Reading a minibinder's interface with cytidine deaminase

The starting design is an 89-residue minibinder that rests a short strand and a helix against a cytidine deaminase from Dothideomycetes. Structures and binding effects alike come from computation, with nothing measured.

Target sequence: MSYPTKPTHARHETALIHGLSTAEFAKLTELCTDAKAKAYCPYSHFRVGASVLTKSGAYIQGANVENAAYPVGTCAERVALGTAAVQEGARPGDIRAIAVATDASTPSSPCGMCRQFINEFCEANTPIIMFDKDGKFVVMTIEQLLPMGFGPDQLKRSDAAAAKLTE

Starting design: SPYFYFDFYYEPDDGDEEEEKLFFKIMAQYMKTALDMLQDMKKNAESEEEREEIREDLEEVIRVFDEYSEYFKPEDAEEIRAKIEKVLQ

This is the structural model for those sequences.
């Protein structure tokens, strides 16, 4: 039997950056940088833009939306993921990569609430690309950003353990 | 690696010199940034566990750099080597 046994998902790439093609990486970079200009941040004056690539190939932007009551504000990553969920129907496991750009002079990681939100939708090895204002970047996985994180799988195991106690 | 994720895949392709240049430009940019952050983390490290984690990430940067060193632009390779030396000190 000499037939091909599996498709390559139409990815015949010879150069991959954390599983992304050079073109995919460049587009994520462009979109999160562009999204930064769309931020509503009159209180901090600190812009954050985000871009999300789904496994289906959709690109979604987000930018931080601040509030006079600071805890009510919504980070760029949550705007982008919420938009992906609502407009593209994205569900846990559908995210290929996330890029974030800020006005910081060095790459900075998402805040704790954003890490938890990302963890809901992203597999452990999903790359999170973090750009500073000068285009310098680093990459971490969501597992590195939120070790031993609580998510859908942890909730299912917790529910199963509780159910055994009531039998 | 405890702090930075390194997952690069490259297979030589004689037909796309411009994509190769962009790929290694992106990789060099990442390595320089990671090395600068590792140096700062080492300066501020307070425990042997932190120093060991920094060493693990530095070892991964060195491994990746050595694997692809001939593909970087000479000025990028020189800068990366200098930054590695700074973190080793």
């Amino acid at each position: 039997m000499s037939y091909p046994t599996k498709p390559t998902h139409a990815r015949h790439e010879t150069a991959l950056i954390h599983g992304l093609s050079t073109a995919e990486f460049a587009k994520l970079t462009e979109l999160c940088t562009d999204a930064k200009a769309k931020a509503y941040c009159p209180y901090s004056h600190f812009r954050v833009g985000a871009s999300v690539l789904t496994k289906s190939g959709a690109y979604i932007q987000g930018a931080n939306v601040e509030n006079a009551a600071y805890p009510v504000g919504t980070c760029a990553e949550r705007v982008a993921l919420g938009t992906a969920a609502v407009q593209e129907g994205a569900r846990p496991g559908d995210i290929r990569a996330i890029a974030v750009a800020t006005d910081a002079s060095t790459p900075s990681s998402p805040c704790g609430m954003c890490r938890q939100f990302i963890n809901e939708f992203c597999e452990a090895n999903t790359p999170i690309i973090m750009f500073d204002k000068d285009g310098k970047f680093v990459v971490m996985t969501i597992e590195q950003l939120l070790p031993m994180g609580f998510g859908p799988d942890q909730l299912k195991r917790s529910d199963a353990a509780a159910a055994k106690l009531t039998e | 690696s405890p702090y930075f994720y390194f997952d690069f895949y490259y297979e030589p392709d004689d037909g796309d010199e411009e994509e190769e240049k962009l790929f290694f430009k992106i990789m060099a940019q990442y390595m320089k940034t990671a090395l600068d952050m590792l140096q700062d983390m080492k300066k501020n490290a307070e425990s042997e566990e932190e120093r060991e984690e920094i060493r693990e990430d530095l070892e991964e940067v060195i491994r990746v750099f050595d694997e692809y060193s001939e593909y970087f632009k000479p000025e990028d390779a020189e800068e990366i080597r200098a930054k590695i030396e700074k973190v080793l000190q």

The binder's strand and flanking loops run alongside the target's T14 to H18, with backbone hydrogen bonds from D7 to H18, Y9 to L16 and E11 to T14. Its first helix covers the target's T22, I17 and F25 and continues over K136 to V139. Near the binder's N-terminus, Y5 bonds to the backbone of target V139. Each variant is compared with the parent sequence, meaning the best design so far.

1. Problem: Explain whether the Y3L/D7E variant gains or loses predicted affinity compared with the parent sequence. Solution: It is predicted to lose affinity. Binder Y3 only grazes the target, and leucine finds no stable contact. The longer E7 gives up aspartate's bonds to target H18, and the bonds to target V139 and Q144 also go. A loosened N-terminal loop may be responsible.

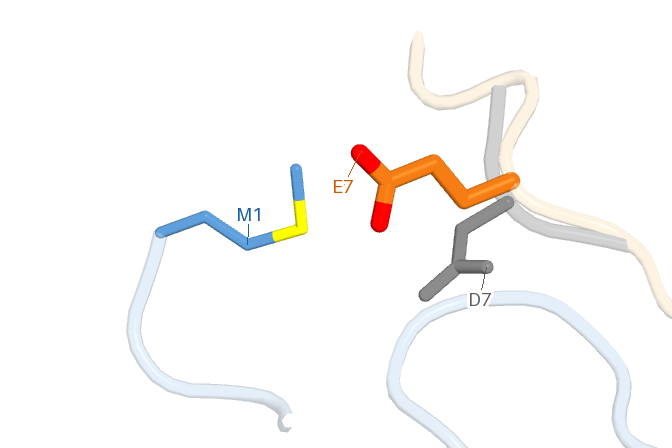
D7E near target M1, with the old binder laid onto the new pose; old side chains are gray, new ones orange and target residues blue. The close-ups each come from a single predicted structure, whose polar contacts are dashed; the text counts only contacts that most of the models share.

2. Problem: What happens to predicted affinity when F8Y/L22Y is introduced? Solution: Predicted affinity falls sharply. Binder Y22 reaches target A26 as well as T22, but the pose moves and strand residue 8 leaves target I17. An added hydroxyl may suit that greasy spot poorly, or the bulkier Y22 may displace the helix.

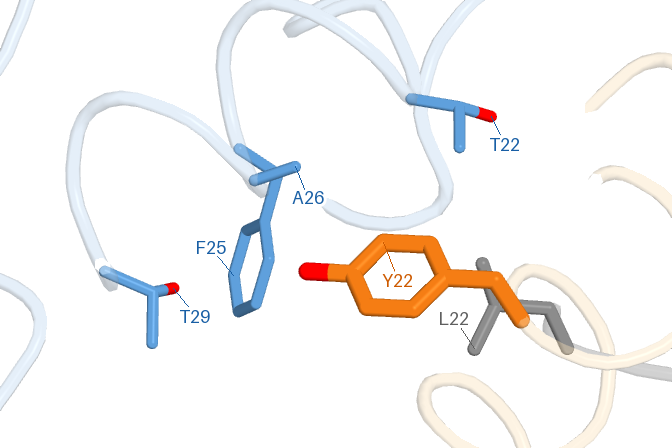
L22Y among target T22, F25, A26 and T29.

3. Problem: Identify the impact of L22D/F23V on binding strength. Solution: Predicted binding strength is essentially unaffected. Both helix positions shrink: binder residue 22 now just brushes target T22, and residue 23 loses its close fit against target A15, L16 and I17. The contacts do not explain why this costs so little. The parent sequence stays.

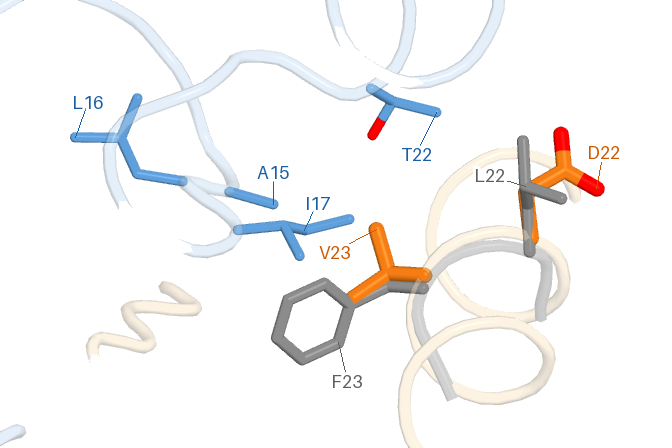
L22D and F23V beside target A15, L16, I17 and T22.

4. Problem: Estimate whether D7E/Y9D improves, impairs or maintains binding. Solution: It likely maintains binding, by prediction. Binder D9 lacks the ring that lay on target T14 and L16, yet keeps the backbone bond to L16, while E7 stays paired with target H18. New hydrogen bonds to target Q144, H18 and T22 may offset the lost packing. Neither edit is kept.

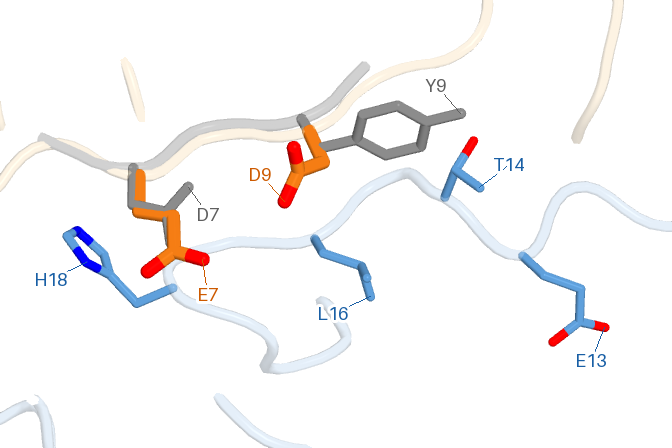
D7E and Y9D along target E13, T14, L16 and H18.

5. Problem: Explain whether the E11L/Q29L variant gains or loses affinity. Solution: It loses modelled affinity. Binder L11 adds contact with target E13, and L29 reaches target K136 alongside F137. However, the binder shifts and its bonds to target T14 and the V139 region are rearranged or lost, so the added hydrophobic surface apparently fails to compensate.

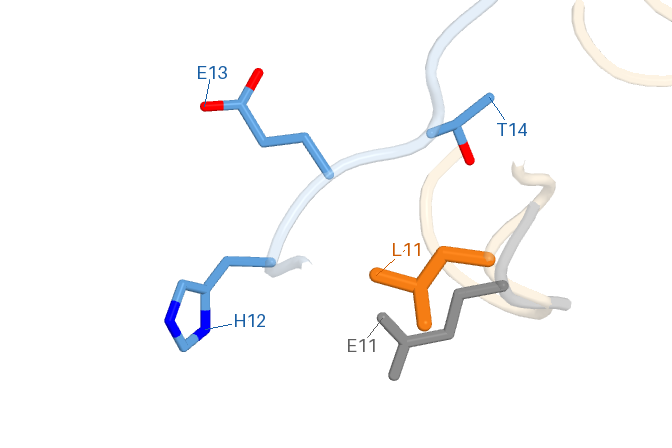
E11L near target H12, E13 and T14, with the old binder laid onto the new pose.

6. Problem: What happens to affinity when Y5N/D66N is introduced? Solution: Computed affinity rises, and this variant becomes the parent sequence. Binder Y5 spans target H18 and V139 to T141; the smaller, polar N5 touches only H18, bonding to it through the backbone. Binder T33 gains a hydrogen bond to the backbone of target F137, so the helix may settle better. Residue 66, in the second helix, has no lasting target contact in either form, but its contribution is not isolated.

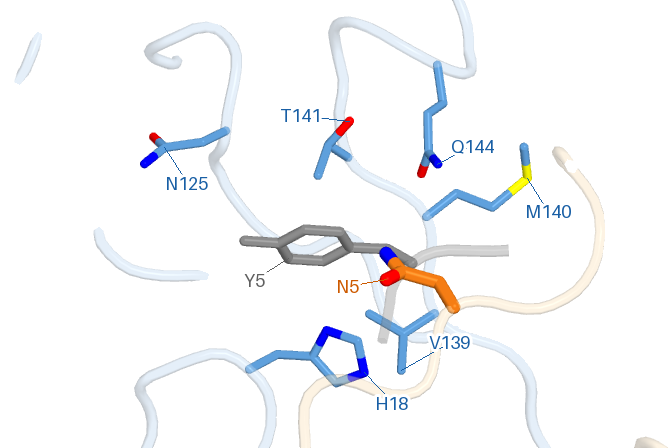
Y5N with target H18, N125, V139, M140, T141 and Q144.

7. Problem: Identify the impact of D7Y/E19D on binding strength. Solution: Predicted binding strength decreases. Binder Y7 keeps the backbone pairing with target H18, and the shorter D19 still rests on target T22. With the same contacts before and after, the cause is unclear.

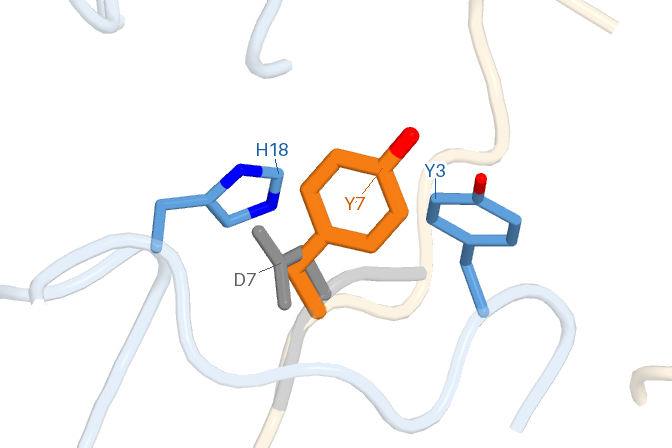
D7Y beside target Y3 and H18.

8. Problem: Estimate whether D7E/Y30A improves, impairs or maintains binding. Solution: The prediction is that it severely impairs binding. In the helix, binder A30 keeps target F137 but cannot reach V138. Along the strand, E7 leaves target H18, F8 leaves I17, and Y9 loses its backbone bond to L16. The disrupted pairing is a plausible cause, though neither edit can be singled out.

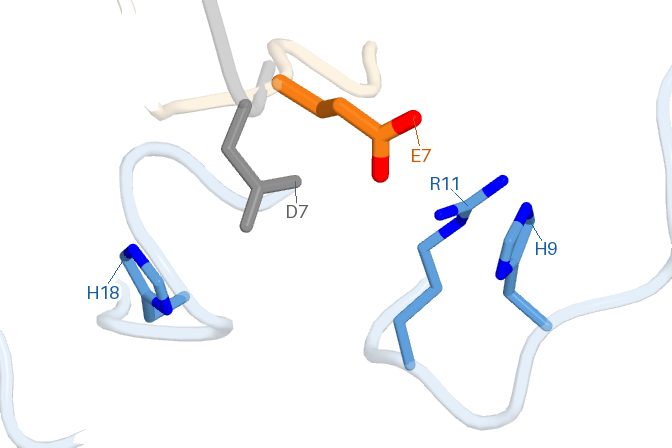
D7E with target H9, R11 and H18.

9. Problem: Explain whether the D7R/F8N variant gains or loses affinity. Solution: It loses much of its predicted affinity. Binder residues 7 and 8 abandon target H18 and I17 and drift toward T14, while Y9 unpairs from target L16. Asparagine is a poor substitute for a ring lying on isoleucine, and the charge reversal beside it may add to the slip.

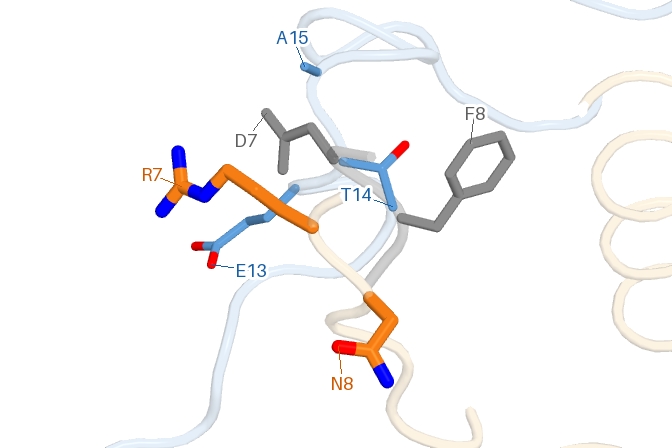
D7R and F8N near target E13, T14 and A15, with the old binder laid onto the new pose.

10. Problem: What happens to affinity when E11L/T33M is introduced? Solution: Modelled affinity falls steeply. Binder M33 touches target P107 and K136 but has no hydroxyl to bond with the F137 backbone. L11 moves its packing from target T14 to H12 and E13. In the shifted pose, binder D7 trades target H18 for a salt bridge with R11, evidently a poor exchange.

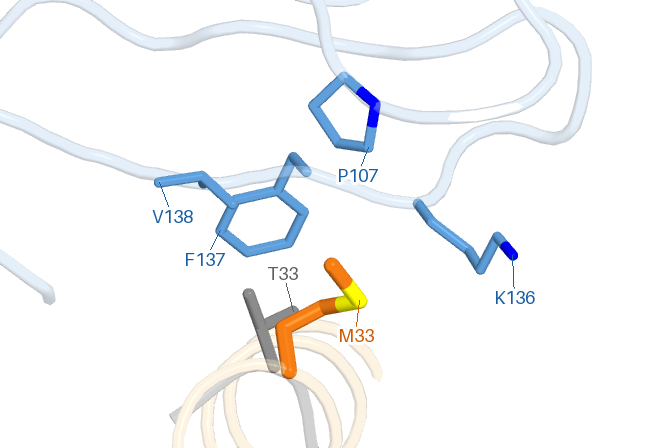
T33M against target P107, K136, F137 and V138, with the old binder laid onto the new pose.

11. Problem: Identify the impact of D7E/E19K on binding strength. Solution: Computed binding strength decreases greatly. Binder E7 loses target H18, and the now positive residue 19 hardly meets target T22. Binder Y9 pairs with target A15 in place of L16, suggesting that the strand has slid into a less favorable alignment.

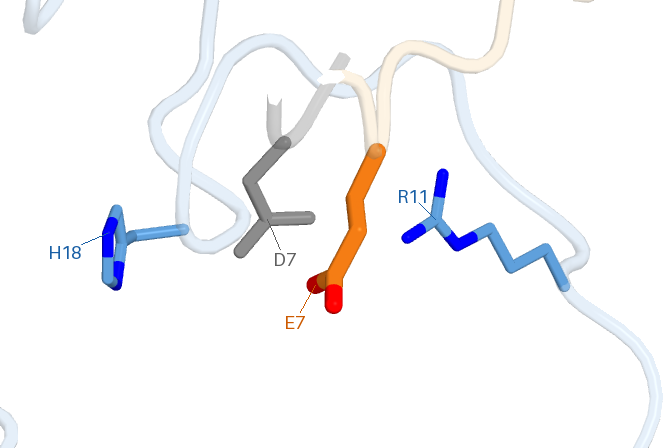
D7E with target R11 and H18.

12. Problem: Estimate whether P2D/D36N improves, impairs or maintains binding. Solution: It is expected to impair binding badly. Both binder positions are peripheral: D2 gains a backbone bond to target Q144, and N36 loses a faint contact with target K136. Yet the strand slips again, with Y9 on target A15 and D7 off H18. Proline's rigidity may help hold the loop in place.

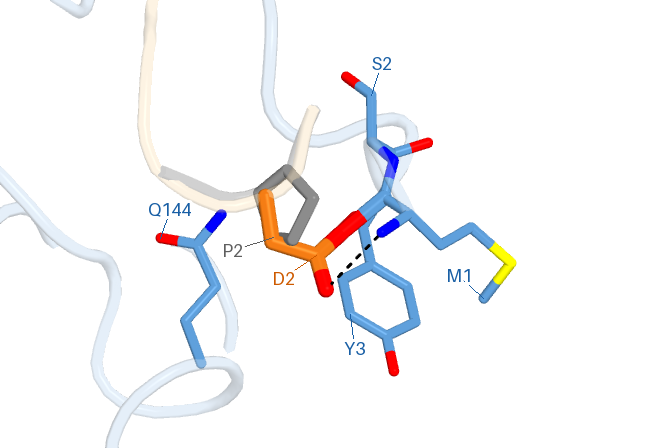
P2D near target M1, S2, Y3 and Q144, with the old binder laid onto the new pose.

13. Problem: Explain whether the F8N/F23D variant gains or loses affinity. Solution: It suffers a large predicted loss, and no reliable placement emerges. In the parent sequence, both binder rings lie on target I17, with F23 also covering A15 and L16. Putting an amide and a charge there probably spoils a hydrophobic patch, even though valine at 23 is tolerated in variant 3.

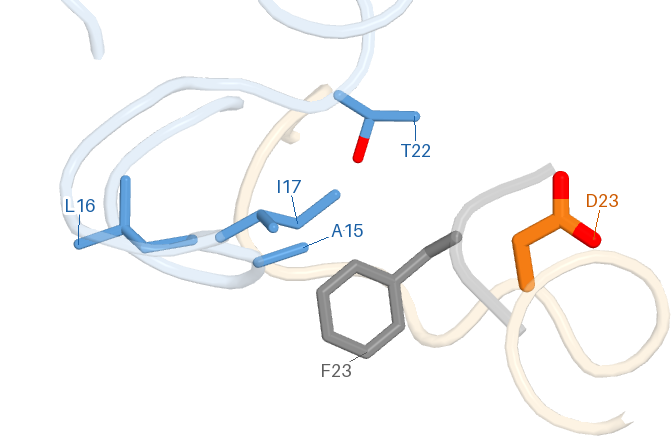
F23D by target A15, L16, I17 and T22, with the variant laid onto the earlier design's pose.

14. Problem: What happens to affinity when Y30F/T33Q is introduced? Solution: Predicted affinity plunges, and the binder's position becomes uncertain. Residue 30 loses only a hydroxyl from the ring that covers target F137 and V138. Glutamine at 33 may be too long to reproduce threonine's bond to the F137 backbone, but without a trustworthy pose this remains a guess.

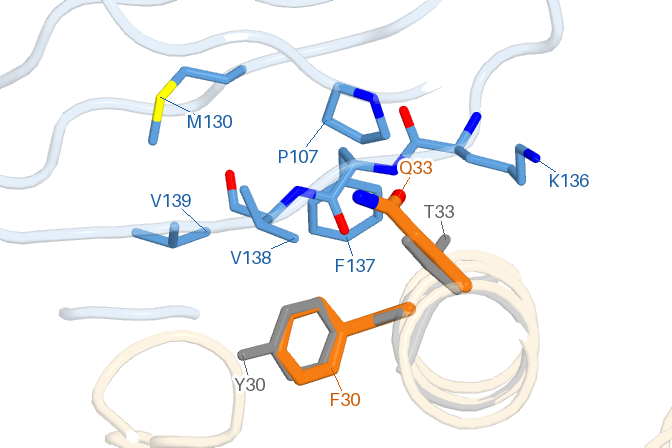
Y30F and T33Q by target P107, M130 and K136 to V139, with the variant laid onto the earlier design's pose.

15. Problem: Identify the impact of D7E/Y9D on the binding strength of the current parent sequence. Solution: Predicted binding strength decreases, although the same pair is neutral in variant 4. The backbone bonds to target H18 and L16 survive, and binder residue 9 again loses its packing on T14 and L16. This time no new bonds appear, which may leave that loss uncompensated.

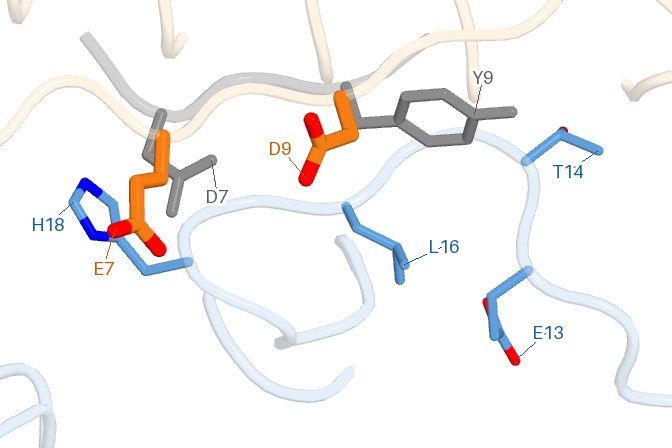
D7E and Y9D along target E13, T14, L16 and H18.

16. Problem: Estimate whether T33S/M37S improves, impairs or maintains binding. Solution: It likely impairs binding, according to the prediction. Binder S33 keeps the hydrogen bond to target F137 but no longer packs on that residue, and S37 cannot reach target V138. The strand also slides. The hydroxyl alone seems insufficient once this end of the helix loses its nonpolar bulk.

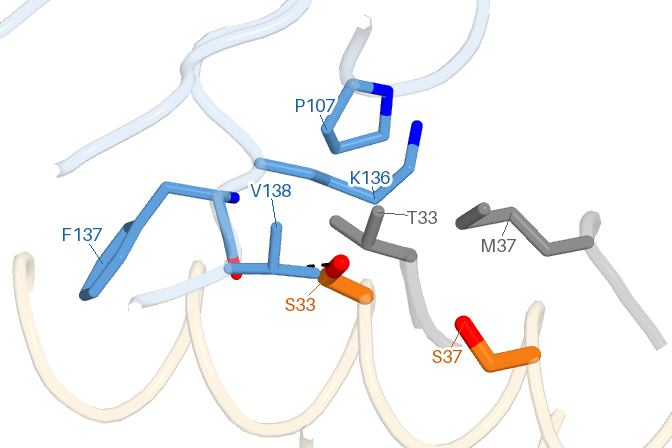
T33S and M37S facing target P107, K136, F137 and V138.

17. Problem: Explain whether the Q29T/Y30A variant gains or loses affinity. Solution: It gains predicted affinity and becomes the parent sequence. Binder T29 gives up glutamine's contacts with target G135 and K136, A30 gives up target V138, and both still rest on F137. Smaller side chains may let the helix sit more comfortably. Y30A also appears in variant 8, where the strand comes loose, so its effect cannot be separated from its partner edit.

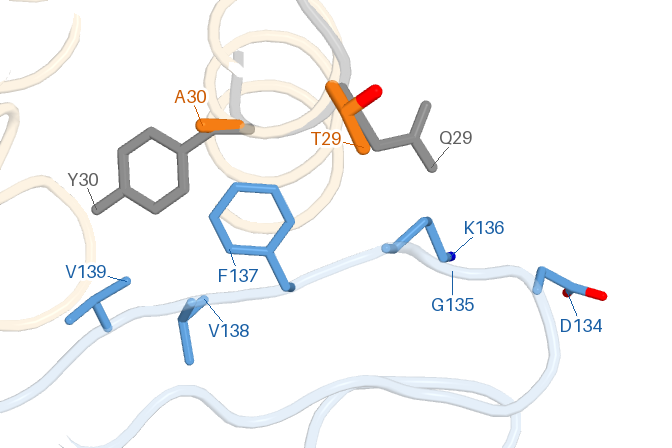
Q29T and Y30A opposite target D134 to V139.

The best design overall carries Y5N/Q29T/Y30A/D66N. It is predicted to bind far better than the starting design, and its interface is modelled with confidence.

Final design: SPYFNFDFYYEPDDGDEEEEKLFFKIMATAMKTALDMLQDMKKNAESEEEREEIREDLEEVIRVFNEYSEYFKPEDAEEIRAKIEKVLQ

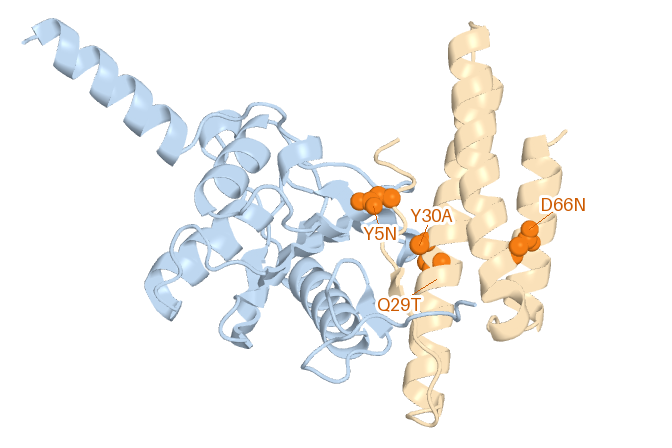
The final complex, with the target pale blue, the binder pale orange and side chains that differ from the start as orange spheres.

The predictions favor a binder whose strand stays aligned, with backbone bonds from D7, Y9 and E11 to target H18, L16 and T14. Aspartate at 7 and proline at 2 are the safest choices, and no variant replacing either improves. Aromatic F8 and Y9 cover target I17 and L16, backed by hydrophobic F23 and I26, although positions 22 and 23 tolerate some trimming. At position 5, the small, polar asparagine sits well beside target H18.

Along the helix, the predictions favor compact residues at 29 and 30 together over target F137, threonine at 33 for both packing and its hydrogen bond, and methionine at 37 on target V138. They disfavor longer side chains at 33, polar replacements for F8, and extra contacts that come at the cost of the strand's alignment.